Scientist: What surface does this nanobody cover on its target, the lysozyme inhibitor LprI N-terminal domain-containing protein from Leptotrichia?

The target sequence is MKKMILLLGVILSCVTFAGYEQDVLKKMTPIERKLRAEADSEPLGIAVDILDKLDKSWKAEMNKIYNLYSKKVSESERKKLALEQKNVEKKVVNLDNERIESKGFGNGAIIEFLNDTTEIYKNRTLELAKRYDKLNKK

The starting nanobody is EVQLVESGGGLVQPGGSLTLSCAASGFTFSTAIMAWYRQAPGKKRELVAYISSSGLIGYMKSVKGRFTISRDNAKNSVYLQMNSLRAEDTAVYYCAASLVYSDDAYWGQGTLVTVSS

Here is the predicted structure of the unmutated complex.
């Protein structure tokens, strides 16, 4: 009984290579591919709604890893992390302000905005996931 | 025929509130992006707020926190709740739509909002 429990514990340790970054990519890559293909085949107004869904999905992933990483770091690192996150939000606000002032509200302008914000959220998600994985490799 | 009919404009004191409404017909409202523009005398028309069919919302910088755009697809209507009104909000307000198959905008006739003591 003890030997079988130890053997199962060792097997589980050997199987758990994948980190958070690879898990989120495994989940999100097929979703993003499918949604972008669907958006490419639709009129622009329908594409806006599809690409908004993708944008919200990456934002939700960013918020999820931000919360997980924030719980694992020191108070000093948490304060730095909060400032970083505030700057990410500010970048998105600045993009929206620029679009409203210069490009208006048409379907094409909103798609361009969504592509930019999705890239911001995706890159931030993967950056935080990498940092989180480094903490867990101790 | 696309029709956008604004209502709810009027005279209001600084710090007051107004709700603008826009009733739409002649297109599939639920898939359109709806917007409010305004134009003050001697100034260019400017985008105040927009709302997409999925509820993605944007506001011009000077109205954030004071104005709220919303839509009701069952009533084919878009609204602008304007709070904490200022003299610089005085303008003709236009409802606008961008249809699912076009980047061209369709416009209402406008409703006048005057903020004055």
């Amino acid at each position: 009984m003890k030997k079988m429990i130890l053997l199962l514990g060792v097997i589980l340790s050997c199987v758990t290579f994948a980190g958070y970054e690879q898990d989120v990519l495994k989940k999100m890559t097929p979703i993003e591919r499918k949604l972008r293909a669907e958006a490419d085949s639709e009129p622009l107004g329908i594409a806006v709604d599809i690409l908004d869904k993708l944008d919200k999905s990456w934002k939700a992933e960013m918020n999820k890893i931000y919360n997980l990483y924030s719980k694992k770091v020191s108070e000093s690192e948490r304060k730095k992390l909060a400032l970083e996150q505030k700057n990410v939000e500010k970048k998105v606000v600045n993009l929206d302000n620029e679009r409203i002032e210069s490009k208006g509200f048409g379907n094409g302008a909103i798609i361009e905005f969504l592509n930019d914000t999705t890239e911001i959220y995706k890159n931030r998600t993967l950056e935080l996931a990498k940092r989180y994985d480094k903490l867990n490799k101790k | 025929e696309v029709q956008l009919v604004e209502s709810g404009g009027g005279l209001v004191q600084p710090g007051g509130s107004l709700t603008l409404s826009c009733a739409a017909s002649g297109f599939t409202f639920s898939t359109a992006i709806m917007a409010w523009y305004r134009q003050a005398p001697g100034k260019k028309r400017e985008l105040v707020a927009y709302i997409s069919s999925s509820g993605l919302i944007g506001y011009m910088k000077s109205v954030k926190g004071r104005f709220t755009i919303s839509r009701d697809n069952a009533k084919n209507s878009v609204y602008l709740q304007m709070n904490s009104l200022r003299a610089e909000d005085t303008a003709v307000y236009y409802c606008a739509a961008s249809l699912v198959y076009s980047d061209d905008a369709y416009w209402g006739q406008g409703t006048l909002v005057t903020v004055s003591s």

Colleague: It covers helical surfaces and a loop carrying target Phe105, which is surrounded by side chains from the binder's framework and its three binding loops, the CDRs. Numbering is sequential along each chain, not an antibody scheme. Every structure and binding effect here is inferred by computation, not measured.

Scientist: What happens with binder Ile33 to Val, Tyr50 to Val, Ser54 to Gly and Ser98 to Tyr together?

Colleague: Predicted affinity falls sharply. Binder Ile33, Tyr50 and Ser98 originally touch target Phe105, while binder Ser54 hydrogen-bonds to target Asp49 and Asp52. The variant cannot be placed reliably, so its contacts are unknown and no single replacement takes the blame.

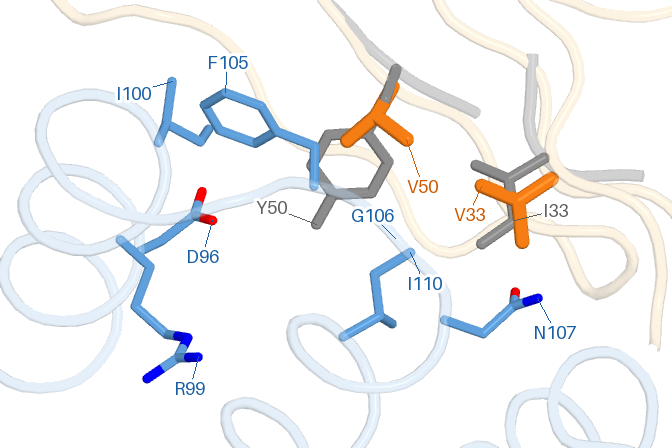
Binder Tyr50 to Val and Ile33 to Val, old side chains gray and new ones orange, with target residues including Arg99, Phe105 and Ile110 in blue. Here and below, any dashes link polar atoms that lie close in one sampled model; the text goes by what most predictions agree on, which may be fewer bonds.

Scientist: And binder Val100 to Ala, in CDR3?

Colleague: Predicted binding is about the same. Valine rests against target Gly45 and Ile46, with a backbone hydrogen bond to Gly45. Alanine bonds to the backbone of target Leu44 instead, and binder Thr31 picks up target Ile46, perhaps compensating. The starting sequence remains the working design.

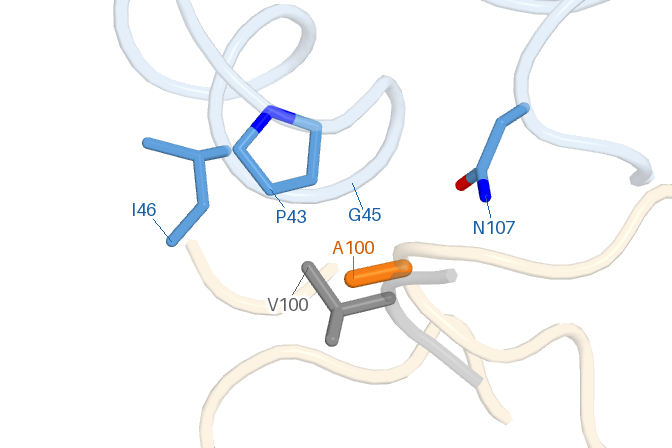
Binder Val100 to Ala, with target Pro43, Gly45, Ile46 and Asn107.

Scientist: What about binder Val100 to Trp?

Colleague: That is expected to hurt. No dependable arrangement emerges, but the large indole ring may not fit where valine meets target Gly45 and Ile46.

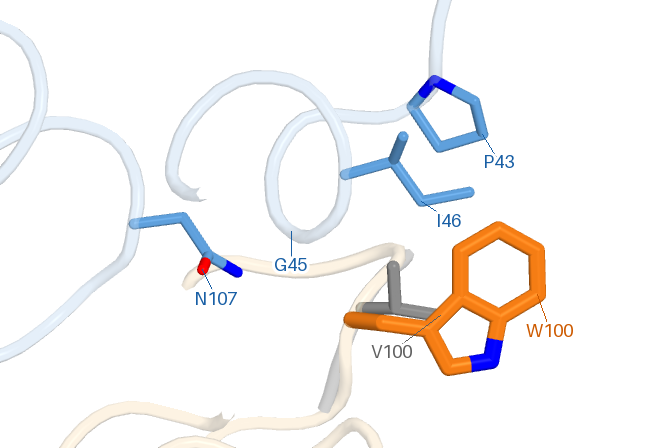
Binder Val100 to Trp, with target Pro43, Gly45, Ile46 and Asn107.

Scientist: How does binder Ile33 to Val in CDR1 fare with Ser98 to Val in CDR3?

Colleague: The pair is less likely to bind, by the model. Both original residues touch target Phe105, and the isoleucine also reaches target Asn107 and Ile110. The new complex is too uncertain to explain the loss.

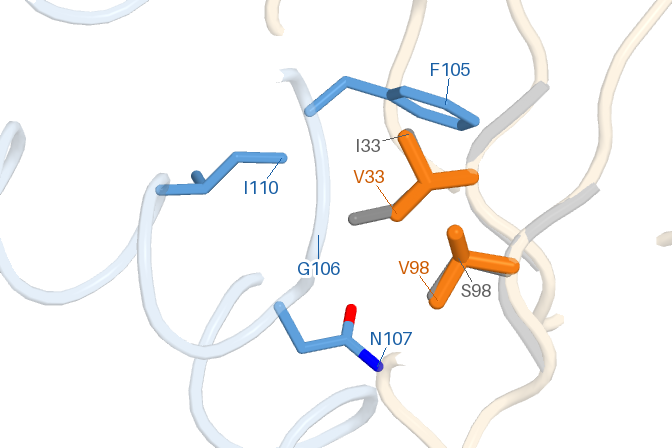
Binder Ile33 to Val and Ser98 to Val, with target Phe105, Gly106, Asn107 and Ile110.

Scientist: And binder Ala35 to Trp in CDR1, with Tyr101 to Phe in CDR3?

Colleague: This step is predicted to impair binding severely. In the working design, binder Ala35 meets target Phe105 and binder Tyr101 meets target Pro43. Tryptophan might crowd out the target's phenyl ring, though with two replacements and no trustworthy structure, that is conjecture.

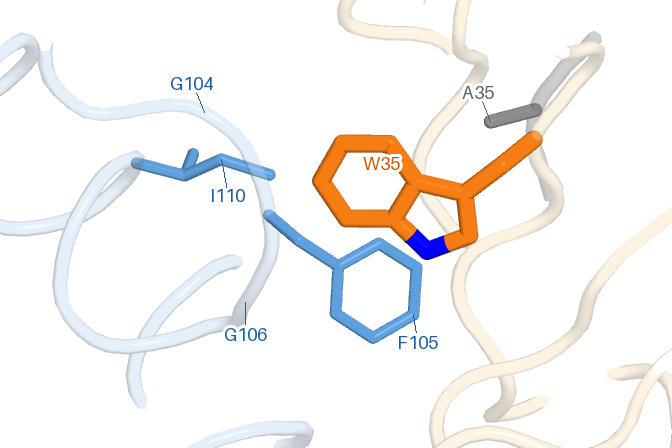
Binder Ala35 to Trp, with target Gly104, Phe105, Gly106 and Ile110.

Scientist: Suppose the binder combines Ile33 to Val, Gly58 to Ser, Ser98 to Val and Val100 to Ala.

Colleague: Predicted affinity rises, and all four enter the working design. In CDR2, binder Ser58 hydrogen-bonds to target Asp96, which glycine only grazed. Binder Val33 keeps target Phe105 and Ile110, binder Val98 touches target Phe105 and Gly106, and binder Ala100 keeps the backbone bond to target Gly45. Binder Thr31 gains target Ile46, while binder Tyr50 loses target Arg99, and binder positions 33 and 102 lose their hold on target Asn107. Since the valine pair was unfavorable and the alanine neutral, serine is a plausible contributor, but it is not tested alone.

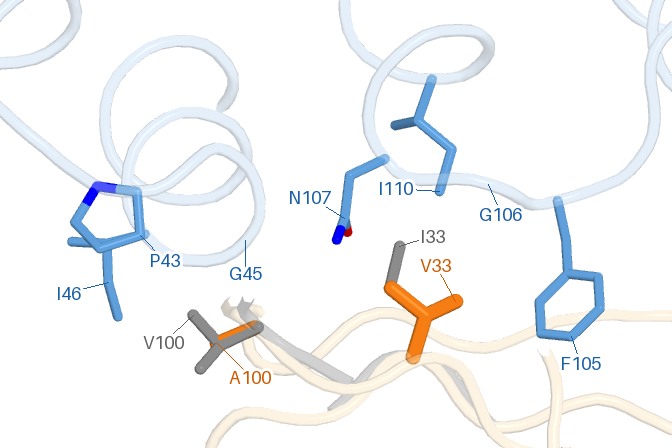
Binder Val100 to Ala and Ile33 to Val, with target residues including Gly45, Ile46, Phe105 and Ile110.

Scientist: What does binder Leu99 to Asp do in CDR3?

Colleague: The design is predicted to bind much more tightly, and the replacement is kept. Either residue hydrogen-bonds to target Asn107 through its backbone, so the gain may be indirect. Binder Ala100 now rests against target Gly45, binder Tyr101 reaches target Ile46, and binder Asp103 adds a hydrogen bond to target Asn107. Aspartate may favor a better-fitting loop shape.

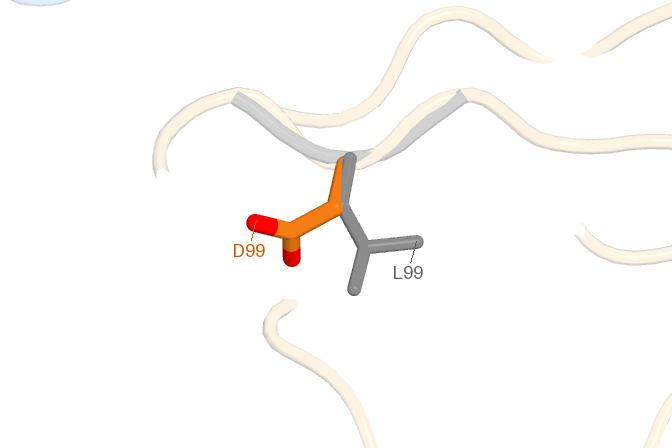
Binder Leu99 to Asp, with no target residue close enough to be drawn.

Scientist: And binder Ala105 to Pro, further along that loop?

Colleague: It is expected to help, and joins the working design. Alanine has no steady target contact by this stage, whereas proline lies against target Phe105. Binder Asp103 also settles against target Gly106 and Asn107 and bonds to the backbone of target Gly108, although binder Tyr101 releases target Ile46. Proline's rigid ring may steady the loop.

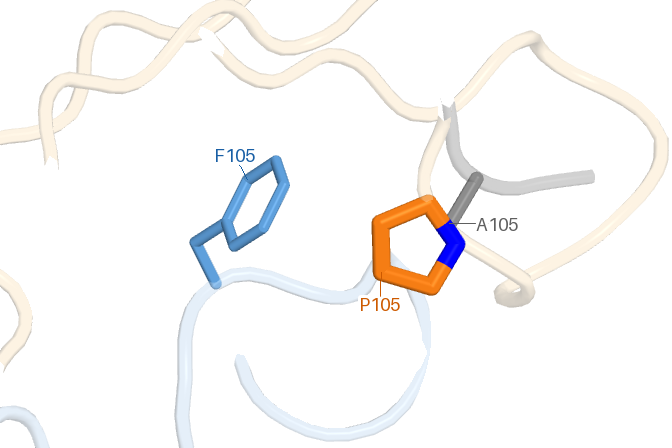
Binder Ala105 to Pro, with target Phe105.

Scientist: What of binder Ser53 to Phe, Ser54 to Asp, Ala97 to Gly and Asp99 to Ser?

Colleague: Predicted affinity drops steeply. Binder Phe53 touches target Ile46 and Asp49, but the hydrogen bonds from binder positions 53 and 54 to target Asp49 and Asp52 disappear. Binder Gly97 still only skims target Phe105, and binder Ser99 keeps the backbone bond to target Asn107. Losing the CDR2 bonds or the favorable binder Asp99 could matter, but the effects cannot be separated.

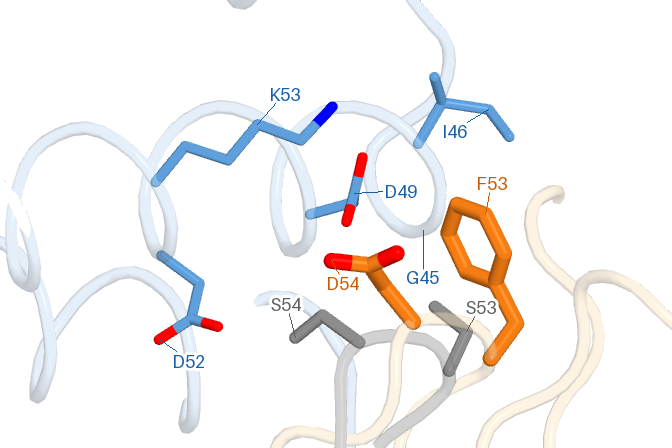
Binder Ser54 to Asp and Ser53 to Phe, with target residues including Ile46, Asp49 and Asp52.

Scientist: How about binder Val33 to Trp alone?

Colleague: It is far less likely to bind, by the model. Valine fits against target Phe105 and Ile110, where tryptophan probably lacks room, though there is no reliable placement to confirm that.

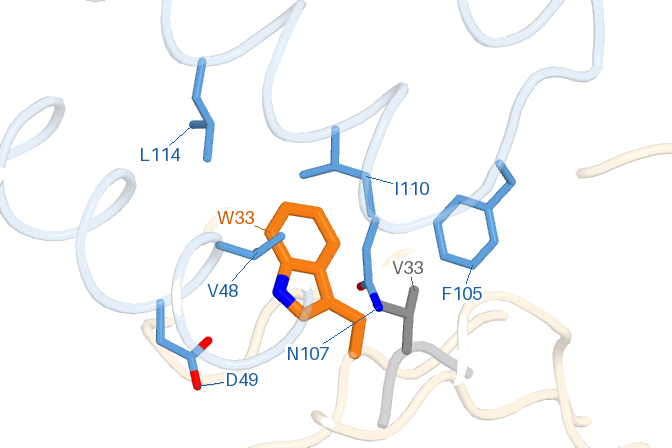
Binder Val33 to Trp, with target residues including Phe105, Asn107 and Ile110.

Scientist: And binder Ser52 to Thr with Ser54 to Asp, in CDR2?

Colleague: Together they are predicted to improve binding, and both carry forward. Binder Ser52 only brushes target Val48, while threonine, with its extra methyl, nestles against target Val48 and Ile110. Binder Leu56 also gains target Asp52. Binder Asp54 gives up hydrogen bonds and puts negative charge near target Asp49 and Asp52, which is normally unfavorable. The added packing may outweigh that cost, but neither replacement is isolated.

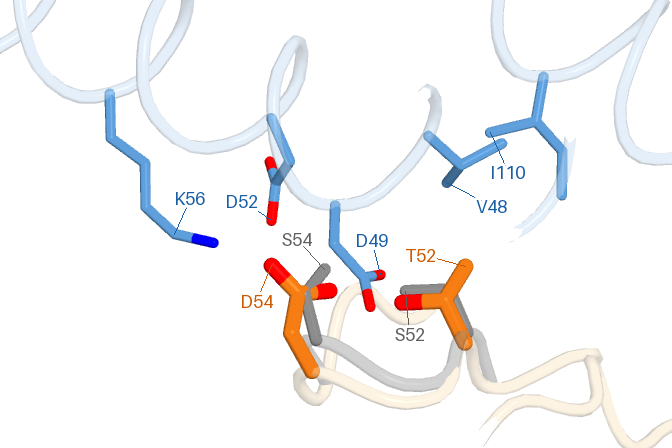
Binder Ser54 to Asp and Ser52 to Thr, with target residues including Val48, Asp49, Asp52 and Ile110.

Scientist: What follows from binder Ser58 to Asp?

Colleague: The design is predicted to bind much more weakly. Serine's hydrogen bond to target Asp96 gives way to a close pairing of negative charges, and binder Thr52 loses target Ile110. A new contact with target Ile100 and a salt bridge from binder Lys64 to target Asp96 apparently cannot compensate.

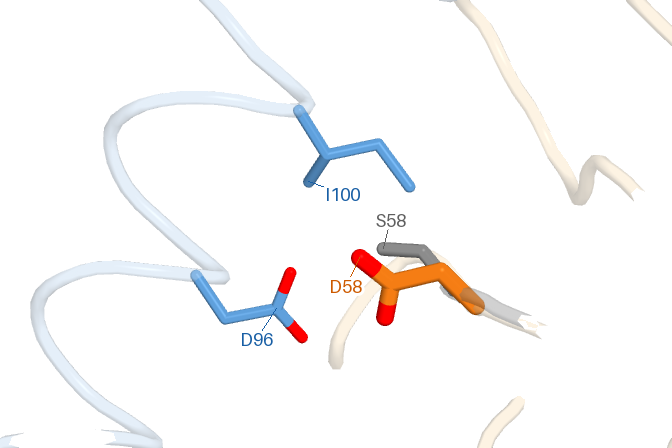
Binder Ser58 to Asp, with target Asp96 and Ile100.

Scientist: And binder Asp103 to Tyr, in CDR3?

Colleague: That is expected to hurt badly. Aspartate lies against target Gly106 and Asn107, hydrogen-bonding to Asn107 and to the target backbone at Asn107 and Gly108. Tyrosine trades all this for contact with target Leu44. A compact carboxylate seems much better suited to that polar site.

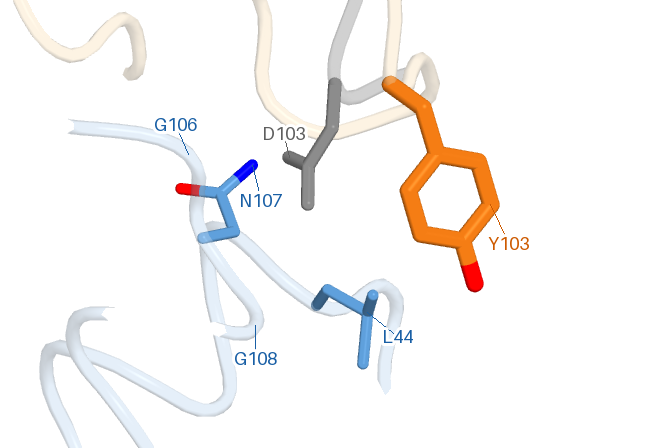
Binder Asp103 to Tyr, with target Leu44, Gly106, Asn107 and Gly108.

Scientist: What about its neighbor, binder Ser102 to Thr?

Colleague: Predicted affinity is essentially unchanged, so serine stays. Both residues make only glancing contact with target Asn107, which probably leaves the added methyl little to do.

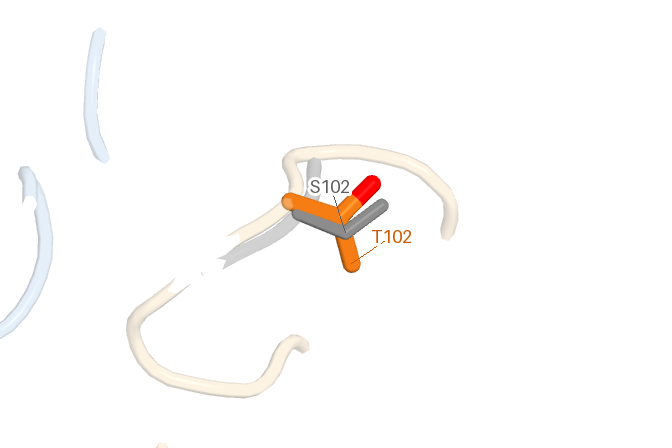
Binder Ser102 to Thr, with no target residue near enough to be drawn.

Scientist: How does binder Ala100 to Tyr fare?

Colleague: It is predicted to impair binding. Tyrosine retains the contact and backbone bond with target Gly45 and adds target Pro43, but binder Thr31 loses target Ile46. As with tryptophan here, a large ring may disturb the surrounding fit.

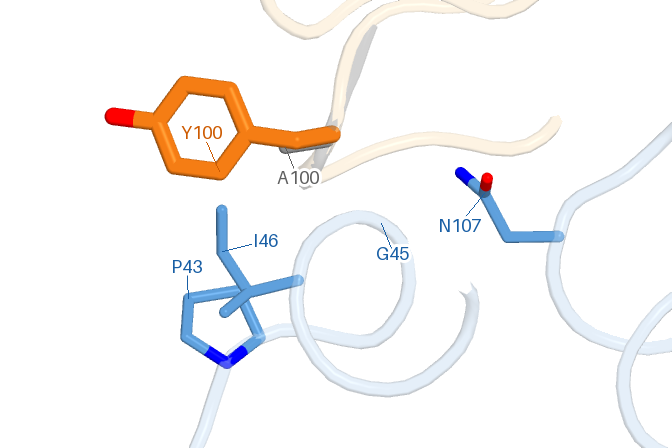
Binder Ala100 to Tyr, with target Pro43, Gly45, Ile46 and Asn107.

Scientist: And binder Ser58 to Ile?

Colleague: Predicted affinity falls a long way. Isoleucine touches target Asp96, Ile100 and Phe113, but cannot supply serine's hydrogen bond. Binder Lys64 exchanges its bond to target Asn97 for a salt bridge with target Asp96. Together with the aspartate result, this suggests that the site prefers a small hydrogen-bond donor.

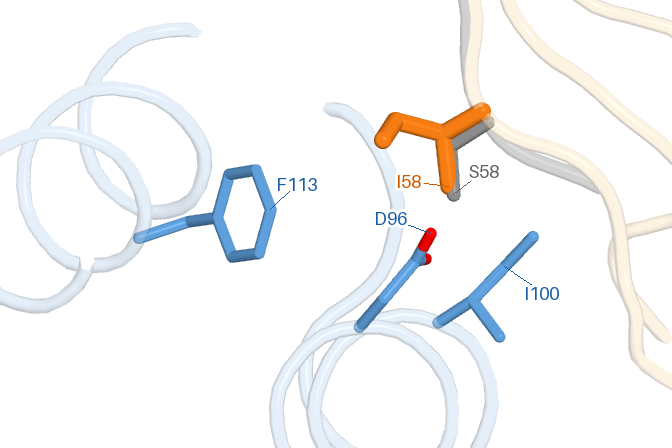
Binder Ser58 to Ile, with target Asp96, Ile100 and Phe113.

Scientist: What happens with binder Asp54 to Tyr and Pro105 to Met?

Colleague: This pair is less likely to bind, by the model. Tyrosine removes the charge conflict and still touches target Asp49, but binder positions 54 and 56 lose target Asp52. Methionine keeps target Phe105, yet binder Asp103 loses target Gly106 and its bond to the backbone of target Asn107. That fits a loop-steadying role for proline, although either replacement could be responsible.

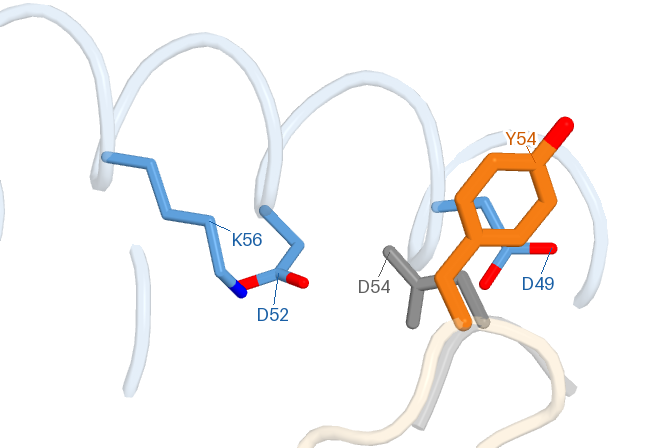
Binder Asp54 to Tyr, with target Asp49, Asp52 and Lys56.

Scientist: And binder Asp54 to Glu, Tyr59 to Phe, Ser102 to Thr and Asp103 to Leu?

Colleague: They are expected to hurt greatly. Binder Leu103 has no lasting target contact in place of aspartate's hydrogen bonds. Binder Glu54 stays near the like charge of target Asp49, and both it and binder Leu56 lose target Asp52. Binder positions 59 and 102 remain marginal. Given the earlier tyrosine result, losing binder Asp103 is the likeliest cause, though this step does not isolate it.

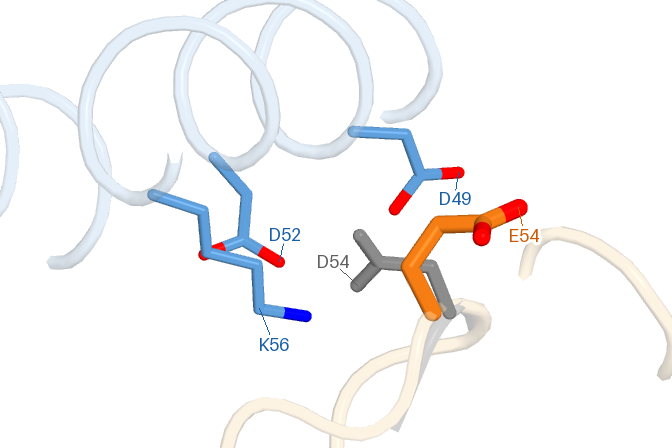
Binder Asp54 to Glu, with target Asp49, Asp52 and Lys56.

Scientist: Which design comes out best overall?

Colleague: The working design carrying Ile33 to Val, Ser52 to Thr, Ser54 to Asp, Gly58 to Ser, Ser98 to Val, Leu99 to Asp, Val100 to Ala and Ala105 to Pro. It is predicted to bind far more tightly than the start, with a confidently modelled interface.

Its sequence is EVQLVESGGGLVQPGGSLTLSCAASGFTFSTAVMAWYRQAPGKKRELVAYITSDGLISYMKSVKGRFTISRDNAKNSVYLQMNSLRAEDTAVYYCAAVDAYSDDPYWGQGTLVTVSS

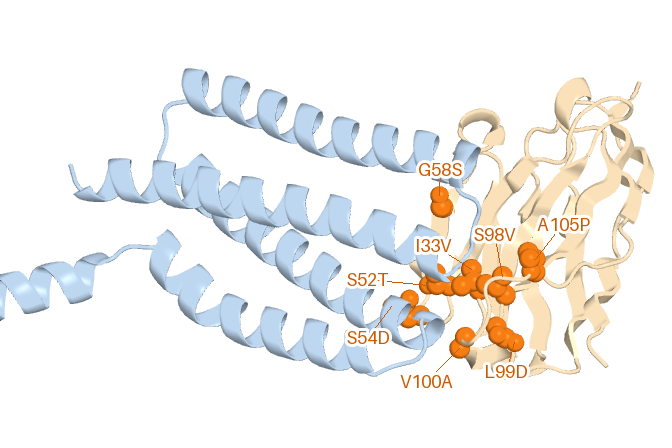
The whole final complex, target pale blue and binder pale orange, with side chains that differ from the start as orange spheres.

Scientist: So what does this target want from a binder?

Colleague: The predictions favor a snug, largely nonpolar pocket around target Phe105, lined by binder Val33, Ala35, Tyr37, Leu47, Tyr50, Ala96, Val98 and Pro105. They also favor short polar side chains in particular places: binder Asp103 against target Asn107 and Gly108, and binder Ser58 against target Asp96. Aspartate at binder position 99 and proline at 105 each help in the model, possibly by shaping CDR3. A small residue at binder position 100 suits the backbone contact with target Gly45. Binder Thr52, against target Val48 and Ile110, is favored together with binder Asp54, whose own value remains unclear.

The predictions argue against tryptophan at binder position 33, large aromatic rings at 100, aspartate or isoleucine at 58, and exchanging the carboxylate at 103 for a bulky, uncharged side chain.